# Side-chain preferences of a nanobody against a DUF2795 protein

The surface covered by this nanobody, on a DUF2795 domain-containing protein from Streptomyces, consisted of two helical stretches and their neighboring loops. It mixed nonpolar side chains with amides and charged groups. All structures and effects on binding described here were predicted computationally rather than measured.

Target sequence: MYLPVGPVRRADRQDHQDSEETAMASISPIDLQKALKGAEYPASRDDLVTLARDNGADDTLVEKLADAPTDEFDGPNDVQKAVFGNE

Starting nanobody: QVQLQESGGGLVQAGGSLRLSCAASGRTDNIALMGWFRQAPGKEREFVAAVFWDDGRSYNADSVKGRFTISRDNAKNTVSLQMNSLKPEDTAVYYCAAQTLDERRQEFTKYWGQGTQVTVSS

Computed backbone of the complex, before any changes:
């Protein structure tokens, strides 16, 4: 019998391994600025999407950035407004 | 330098309401965004809500949408979080946060308050 008898303490915490609950979580302005580290402004939306991917941003964040209604940004506050201000 | 001071935390029963406030002081002329994060013991810090300082638009995390309302008072450099229909899972230390923008560098600096405890009992 190869089963562990006792319960393995399952990591149902924030440090997901194979679970992708972060794909459903809200993104934050801090996550966005982390994803855009190294940006130079003014910047195009496409260039910021590429940068965010290169910085390893969550796919949900990248999609919100790619779907922004503006395609050029004068500064990081303008990016935050475009990404989060649609609500 | 910005200093942030939270107030309004406490103990409340499930279904109840609570209003948090955060006052900013110091060099506040370049605040771009203020908001709230929360952290329960053993969990990651979680975004709650933010408001853009120049136009008052706000953004809430999905977990609190419809229950929490963030608002600003520019004259007092204060942000508030009205928390309604509270649940035990809202129990956490709530941190005020601010982003200031250095226009020349196009970079944000982040500031955090010390936190205020919110406990929702069932």

One target helix presented Pro29, Ile30 and Gln33, and the other Pro76, Asn77, Gln80, Lys81 and Phe84, while loops contributed Tyr41 and Asp74. Residues were numbered sequentially along each chain, not by an antibody scheme. Each mutant was made from, and compared with, the best design so far, called the parent sequence.

## CDR3 and CDR2 along the target helices

As for F108V, the binder ended up with far worse predicted binding. In CDR3, Phe108 had lain against target Gln33, Pro76, Asn77 and Gln80, spanning both helices. With valine, the binder could not be placed reliably on the target. A short, β-branched side chain probably could not fill the space between the helices, and Phe108 was kept.

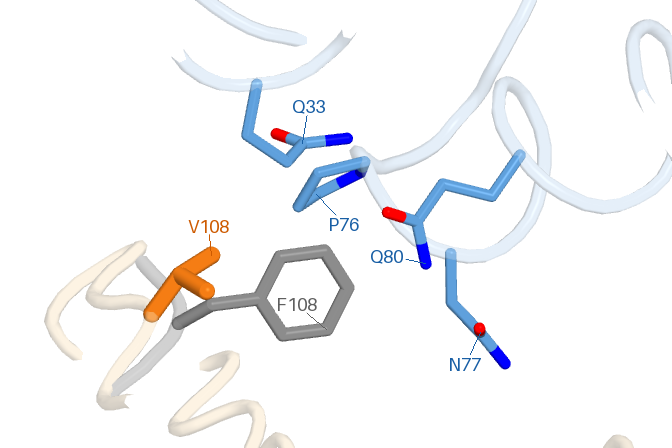
F108V laid onto the parent's pose beside target Gln33, Pro76, Asn77 and Gln80, with the old side chain gray, the new one orange and target residues blue. Throughout, dashed lines are the polar contacts of just the one model drawn; a bond that most other predictions lack is treated as absent in the text.

The CDR2 mutant R57N+Y59I was evaluated and predicted to bind more strongly than the parent sequence. Binder Arg57 had held a positive charge near target Lys81, whereas Asn57 made no lasting contact. Binder Ile59 preserved the tyrosine's packing on target Phe84 but gave up its contact with Glu87 and its hydrogen bond to the Ile27 backbone. The pose shifted, separating binder Phe52 from target Phe84 and breaking the salt bridge from binder Lys65 to target Glu87. Relief of charge repulsion may have outweighed these losses, although neither edit was tested alone. Both were carried forward.

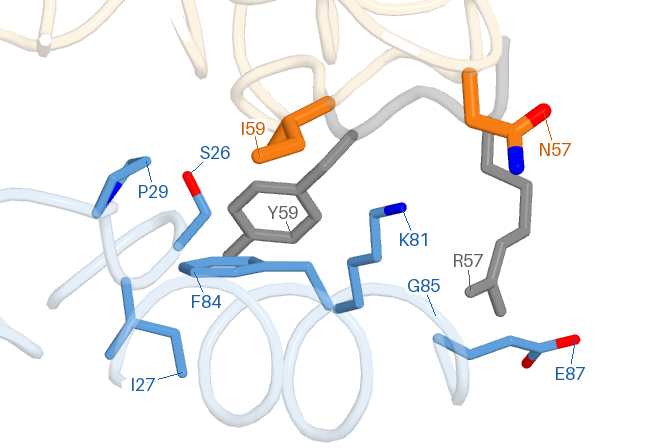
R57N+Y59I with target Ile27, Lys81, Phe84 and Glu87.

## CDR1 and CDR2 near target Asn77 and Lys81

In silico, the A32T mutant's affinity was on par with that of the parent sequence. Ala32 in CDR1 had only grazed target Asn77, and the larger threonine packed against it. Binder Phe52 also regained target Phe84, and binder Lys110 reached target Gln33. The added contacts brought no evident benefit, so alanine stayed.

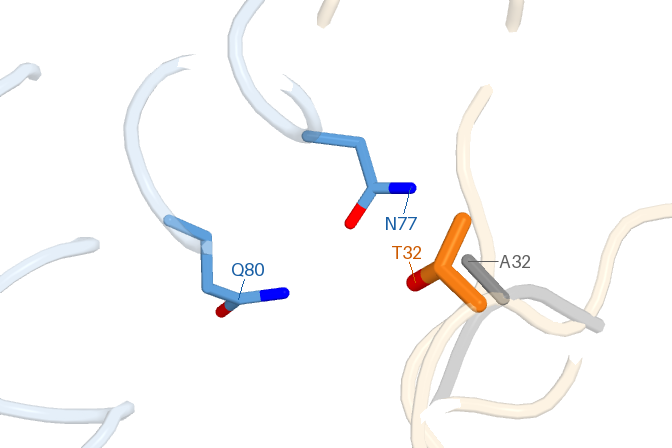
A32T beside target Asn77 and Gln80.

Modeling suggested that, upon D54E, the binder retained its affinity for the target. Glutamate at this CDR2 position formed a salt bridge with target Lys81, as aspartate had, although binder Asp55 lost its own bridge to that lysine. A carboxylate of either length apparently sufficed at position 54. The edit was not adopted.

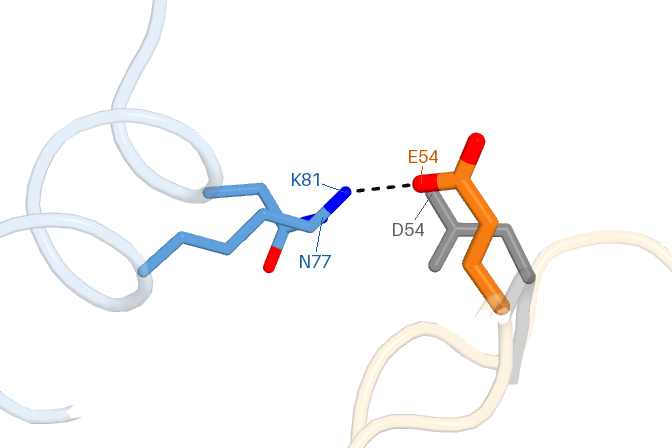
D54E beside target Asn77 and Lys81.

## CDR3 at the target loops

One would have expected the Q106K mutant to bind the target more tightly than the parent sequence. Binder Gln106 had rested on target Tyr41, Gly75 and Pro76. Lysine stayed against Tyr41 and formed a hydrogen bond to the backbone of target Asp74. Its long aliphatic stem plausibly suited the aromatic ring while letting the amine reach a backbone carbonyl. Lys106 entered the parent sequence.

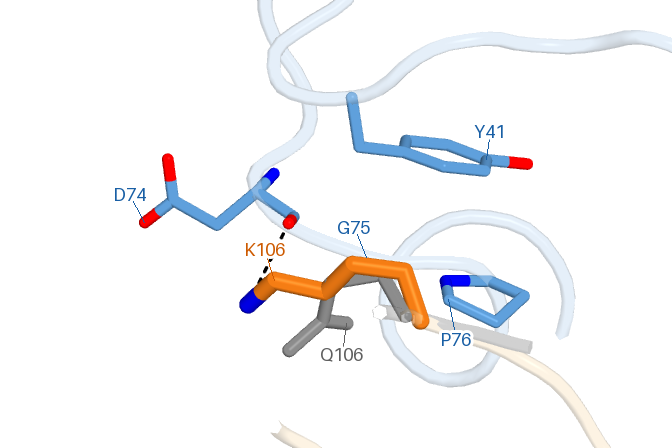
Q106K with target Tyr41, Asp74, Gly75 and Pro76.

## Contacts around target Pro29, Gln80 and Lys81

Judged against the parent sequence, the L33P mutant's predicted hold on the target was far looser. In CDR1, proline touched target Pro29 as leucine had, and binder Lys106 gained contact with target Pro76. However, binder Gln99 lost its hydrogen bond to target Gln80, and binder Asp55 its salt bridge to target Lys81. Proline restricts the backbone and lacks an amide hydrogen, so it may have disturbed the adjoining loops. Leu33 was retained.

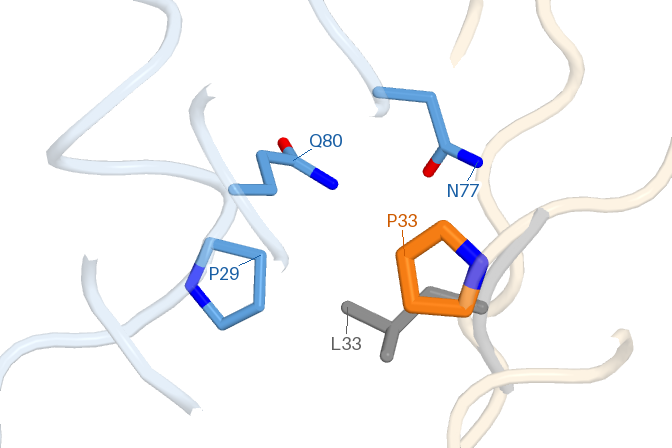
L33P near target Pro29, Asn77 and Gln80, with the old binder laid onto the new pose.

As for F52Y+Q99E, modeled binding ended up far worse, and both edits were discarded. In this parent, Phe52 of CDR2 had contacted target Gln80, Lys81 and Phe84, while Gln99 of CDR3 hydrogen-bonded to target Gln80. The mutant had no dependable binding geometry. Burying either a new hydroxyl or a new charge could have been costly, but their effects could not be separated.

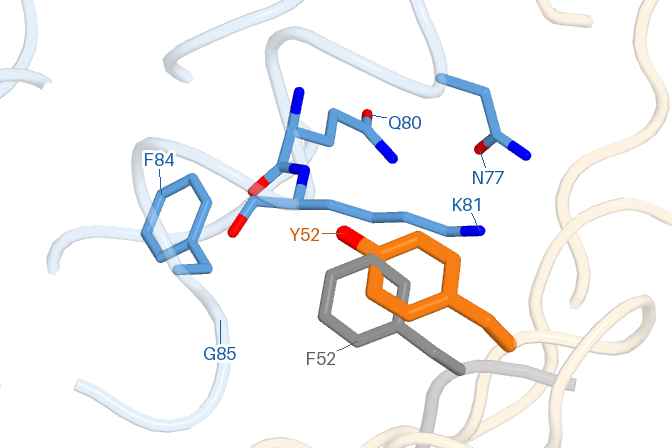
F52Y with target Gln80, Lys81 and Phe84.

On evaluation, D54F was predicted to bind far more weakly than the parent sequence. The edit replaced the CDR2 carboxylate that paired with target Lys81 by a bulky, uncharged ring, and no well-defined complex emerged. Loss of charge pairing, perhaps compounded by crowding, was a likely cause. Asp54 remained.

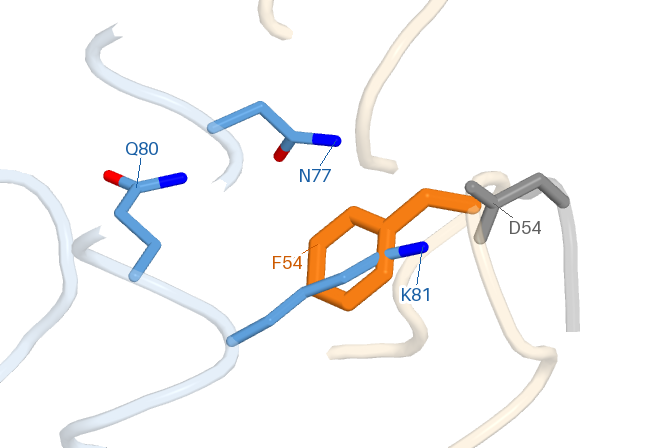
D54F laid onto the parent's pose near target Asn77, Gln80 and Lys81.

The computed affinity of the D54P mutant declined sharply relative to the parent sequence. Proline formed no salt bridge and merely brushed target Asn77, while binder Phe52 lost its packing on target Lys81. Backbone strain may have contributed, but the three substitutions at position 54 together pointed to a need for negative charge. Proline was rejected.

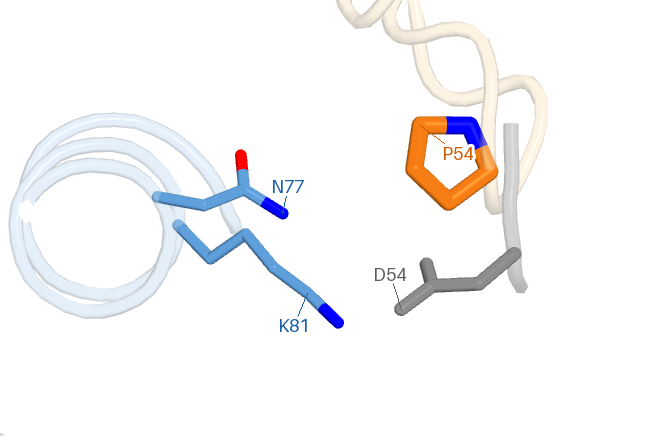
D54P beside target Asn77 and Lys81.

## Packing by CDR3 and CDR2

Modeling suggested that the binder kept about the same affinity upon K106R+F108L. In CDR3, Arg106 lay against target Tyr41 and hydrogen-bonded to the backbones of Tyr41 and Asp74. Binder Leu108 held on to target Gln33 and Pro76 but no longer reached Asn77 or Gln80. Leucine may have filled enough of the site where valine had not, or arginine may have offset a loss. Neither edit was taken forward.

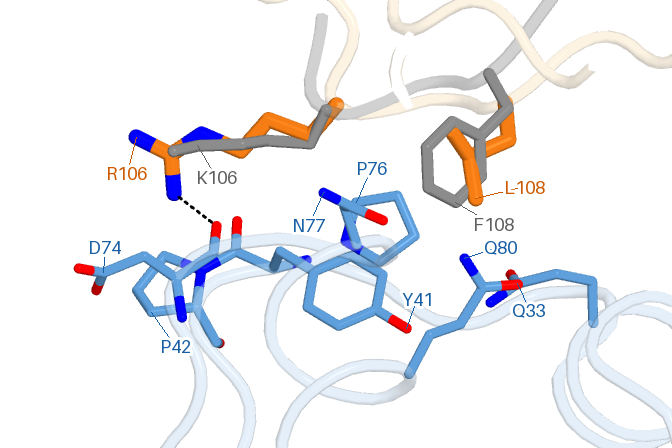
K106R+F108L with target Gln33, Tyr41, Asp74, Pro76, Asn77 and Gln80.

Compared with the parent sequence, the K110W mutant was expected to bind more tightly. Lys110 in CDR3 had contacted only target Ile30, whereas tryptophan covered Pro29 and Ile30 and hydrogen-bonded to Gln33. The indole appeared well matched to this helix, offering a broad nonpolar face together with an NH donor. Elsewhere, binder Leu33 reached target Gln80, binder Lys106 met target Pro76, and the backbone of binder Phe108 hydrogen-bonded to target Gln33. Trp110 joined the parent sequence.

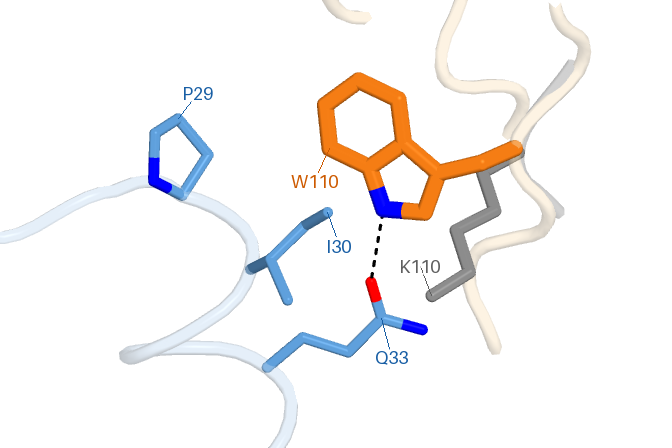
K110W with target Pro29, Ile30 and Gln33.

Judged against this new parent sequence, the F52K mutant's modeled grip was looser. The CDR2 phenylalanine had packed against target Gln80 and Lys81, but lysine only skimmed target Phe84 and Gly85. The pose moved, and binder Asp55 lost its salt bridge. Removing the ring and introducing a positive charge near target Lys81 probably both mattered, and Phe52 stayed.

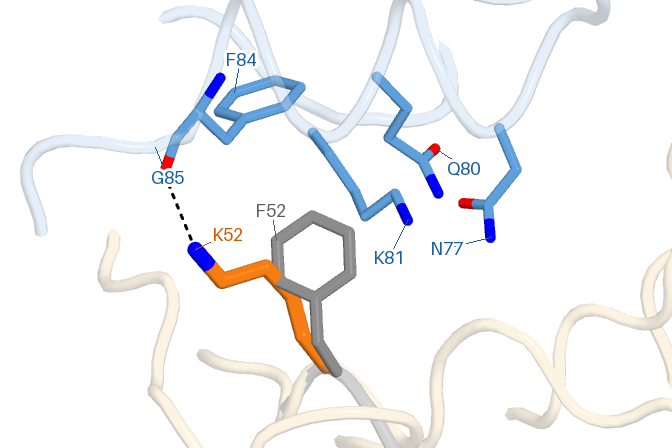
F52K near target Gln80, Lys81, Phe84 and Gly85.

## CDR3 and CDR1 around target Pro76 and Asn77

As for L101M+F108H, the binder was predicted to bind about as well as before. In CDR3, Met101 extended the leucine's contact with target Pro76 to Asn77. Binder His108 preserved the contacts with target Gln33, Pro76 and Gln80 and exchanged packing on Asn77 for a hydrogen bond. Binder Phe52 gained target Phe84 and Gly85, while binder Lys106 lost target Pro76. A polar ring thus seemed acceptable at position 108, at least alongside methionine. The parent sequence was unchanged.

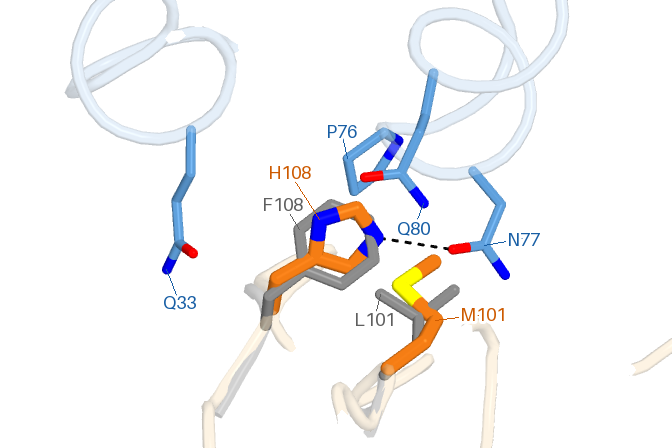
L101M+F108H with target Gln33, Pro76, Asn77 and Gln80.

When A32S was evaluated, its predicted binding matched that of the parent sequence. Serine, like alanine, made only glancing contact with target Asn77. Together with the threonine result, this suggested that the CDR1 position had little preference among these small residues. Ala32 was kept.

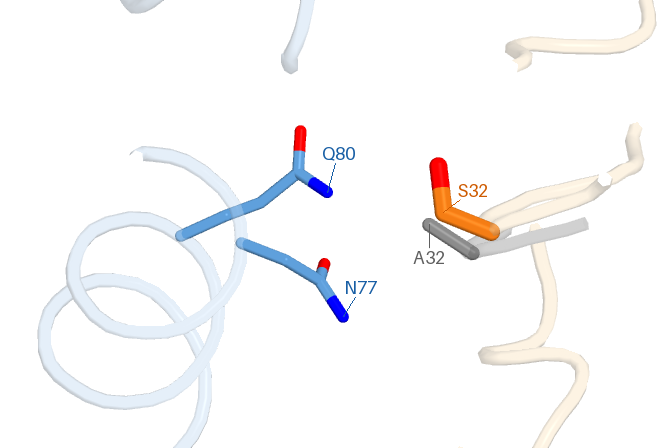
A32S beside target Asn77 and Gln80.

In silico, the L101A mutant's affinity fell below that of the parent sequence. Leu101 in CDR3 had leaned on target Pro76, whereas alanine made no persistent contact and the pose shifted. Reaching the proline ring seemed to require a longer nonpolar side chain, as leucine and methionine both provided. The edit was dropped.

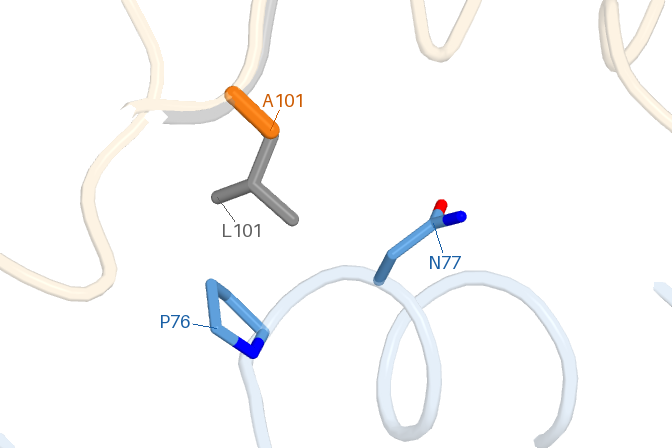
L101A beside target Pro76 and Asn77.

Modeling suggested that K106F left the binder's affinity about the same. Phenylalanine in this CDR3 position gave up the hydrogen bond to the target Asp74 backbone but lay against target Tyr41, Gly75 and Pro76. Neither that bond nor a positive charge therefore appeared essential, perhaps because aromatic packing could compensate. Lys106 remained in place.

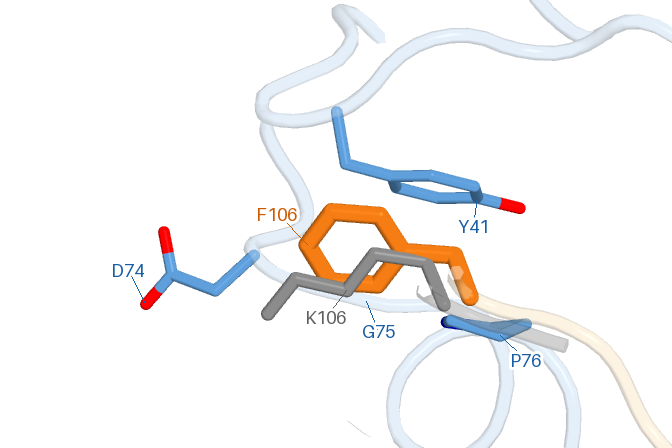
K106F with target Tyr41, Asp74, Gly75 and Pro76.

## Contacts with target Gln33, Gln80 and Phe84

One would have expected the Q99H mutant to bind far more weakly than the parent sequence. The CDR3 histidine kept a hydrogen bond to target Gln80 and added another to Gln33, but binder Leu33 lost target Gln80 and binder Lys106 lost target Tyr41. The rigid ring may have displaced its neighbors, although the contacts did not readily explain so large a decline. Gln99 was retained.

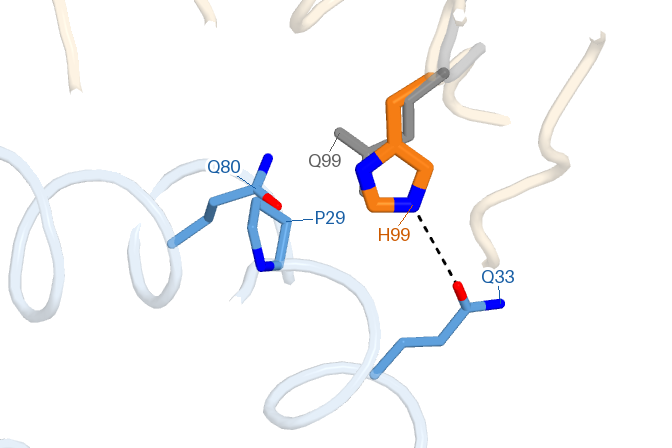
Q99H with target Pro29, Gln33 and Gln80.

Judged against the parent sequence, the I59Y+W110A mutant had a looser predicted hold. Tyr59 in CDR2 touched target Pro29 as well as Phe84, while Ala110 in CDR3 scarcely reached target Ile30 and Gln33. Binder Phe37 gained contact with target Ser28 and binder Gln99 a hydrogen bond to target Gln33, but binder Leu33 lost target Gln80. Removal of the indole was a plausible cause, given the K110W result, though the tyrosine's share was not isolated. Neither edit was kept.

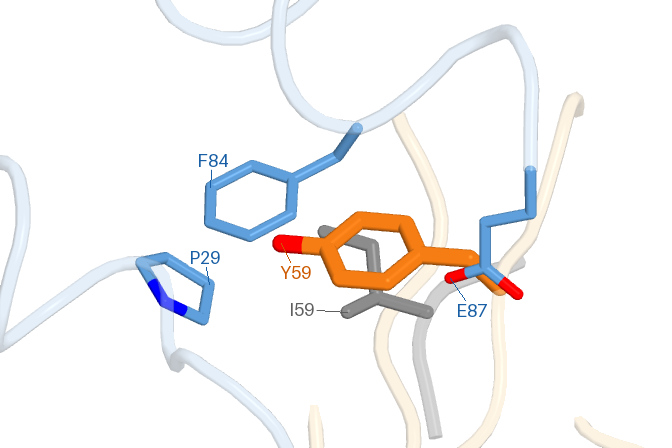
I59Y with target Pro29, Phe84 and Glu87.

## The interface as a whole

The best design carried R57N+Y59I+Q106K+K110W. It had a confidently modeled interface and was predicted to bind far better than the starting nanobody.

Final sequence: QVQLQESGGGLVQAGGSLRLSCAASGRTDNIALMGWFRQAPGKEREFVAAVFWDDGNSINADSVKGRFTISRDNAKNTVSLQMNSLKPEDTAVYYCAAQTLDERRKEFTWYWGQGTQVTVSS

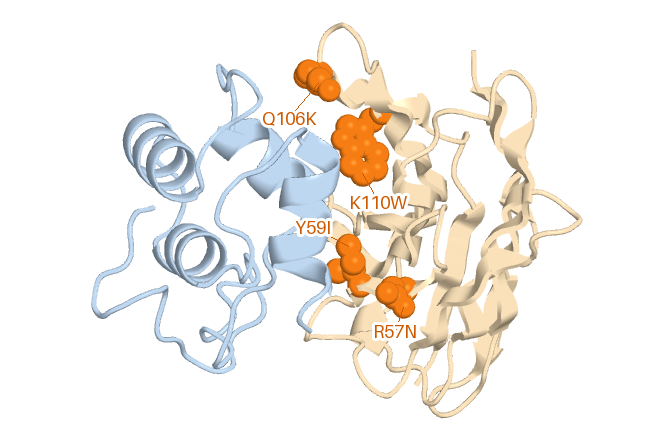
The final complex, with the target pale blue, the binder pale orange and the side chains that differ from the start as orange spheres.

The predictions favored a binder that covered both target helices with large side chains. Binder Trp110 engaged target Pro29, Ile30 and Gln33, alongside Leu33 and the framework residues Phe37, Phe47 and Trp112. Binder Phe108 spanned the helices, with leucine and histidine tolerated in double mutants. Position 101 called for a long nonpolar residue against target Pro76, and position 99 for glutamine facing target Gln80. At position 106, lysine and phenylalanine served comparably against target Tyr41.

Around target Lys81, the predictions favored an acidic residue at binder position 54 and phenylalanine at 52, with Asn57 and Ile59 supported only as a pair. They disfavored positive charge near that lysine, proline at 33 or 54, histidine at 99, and small side chains at 101, 108 and probably 110. Extra contacts alone, as at binder positions 32 and 99, did not ensure better predicted binding.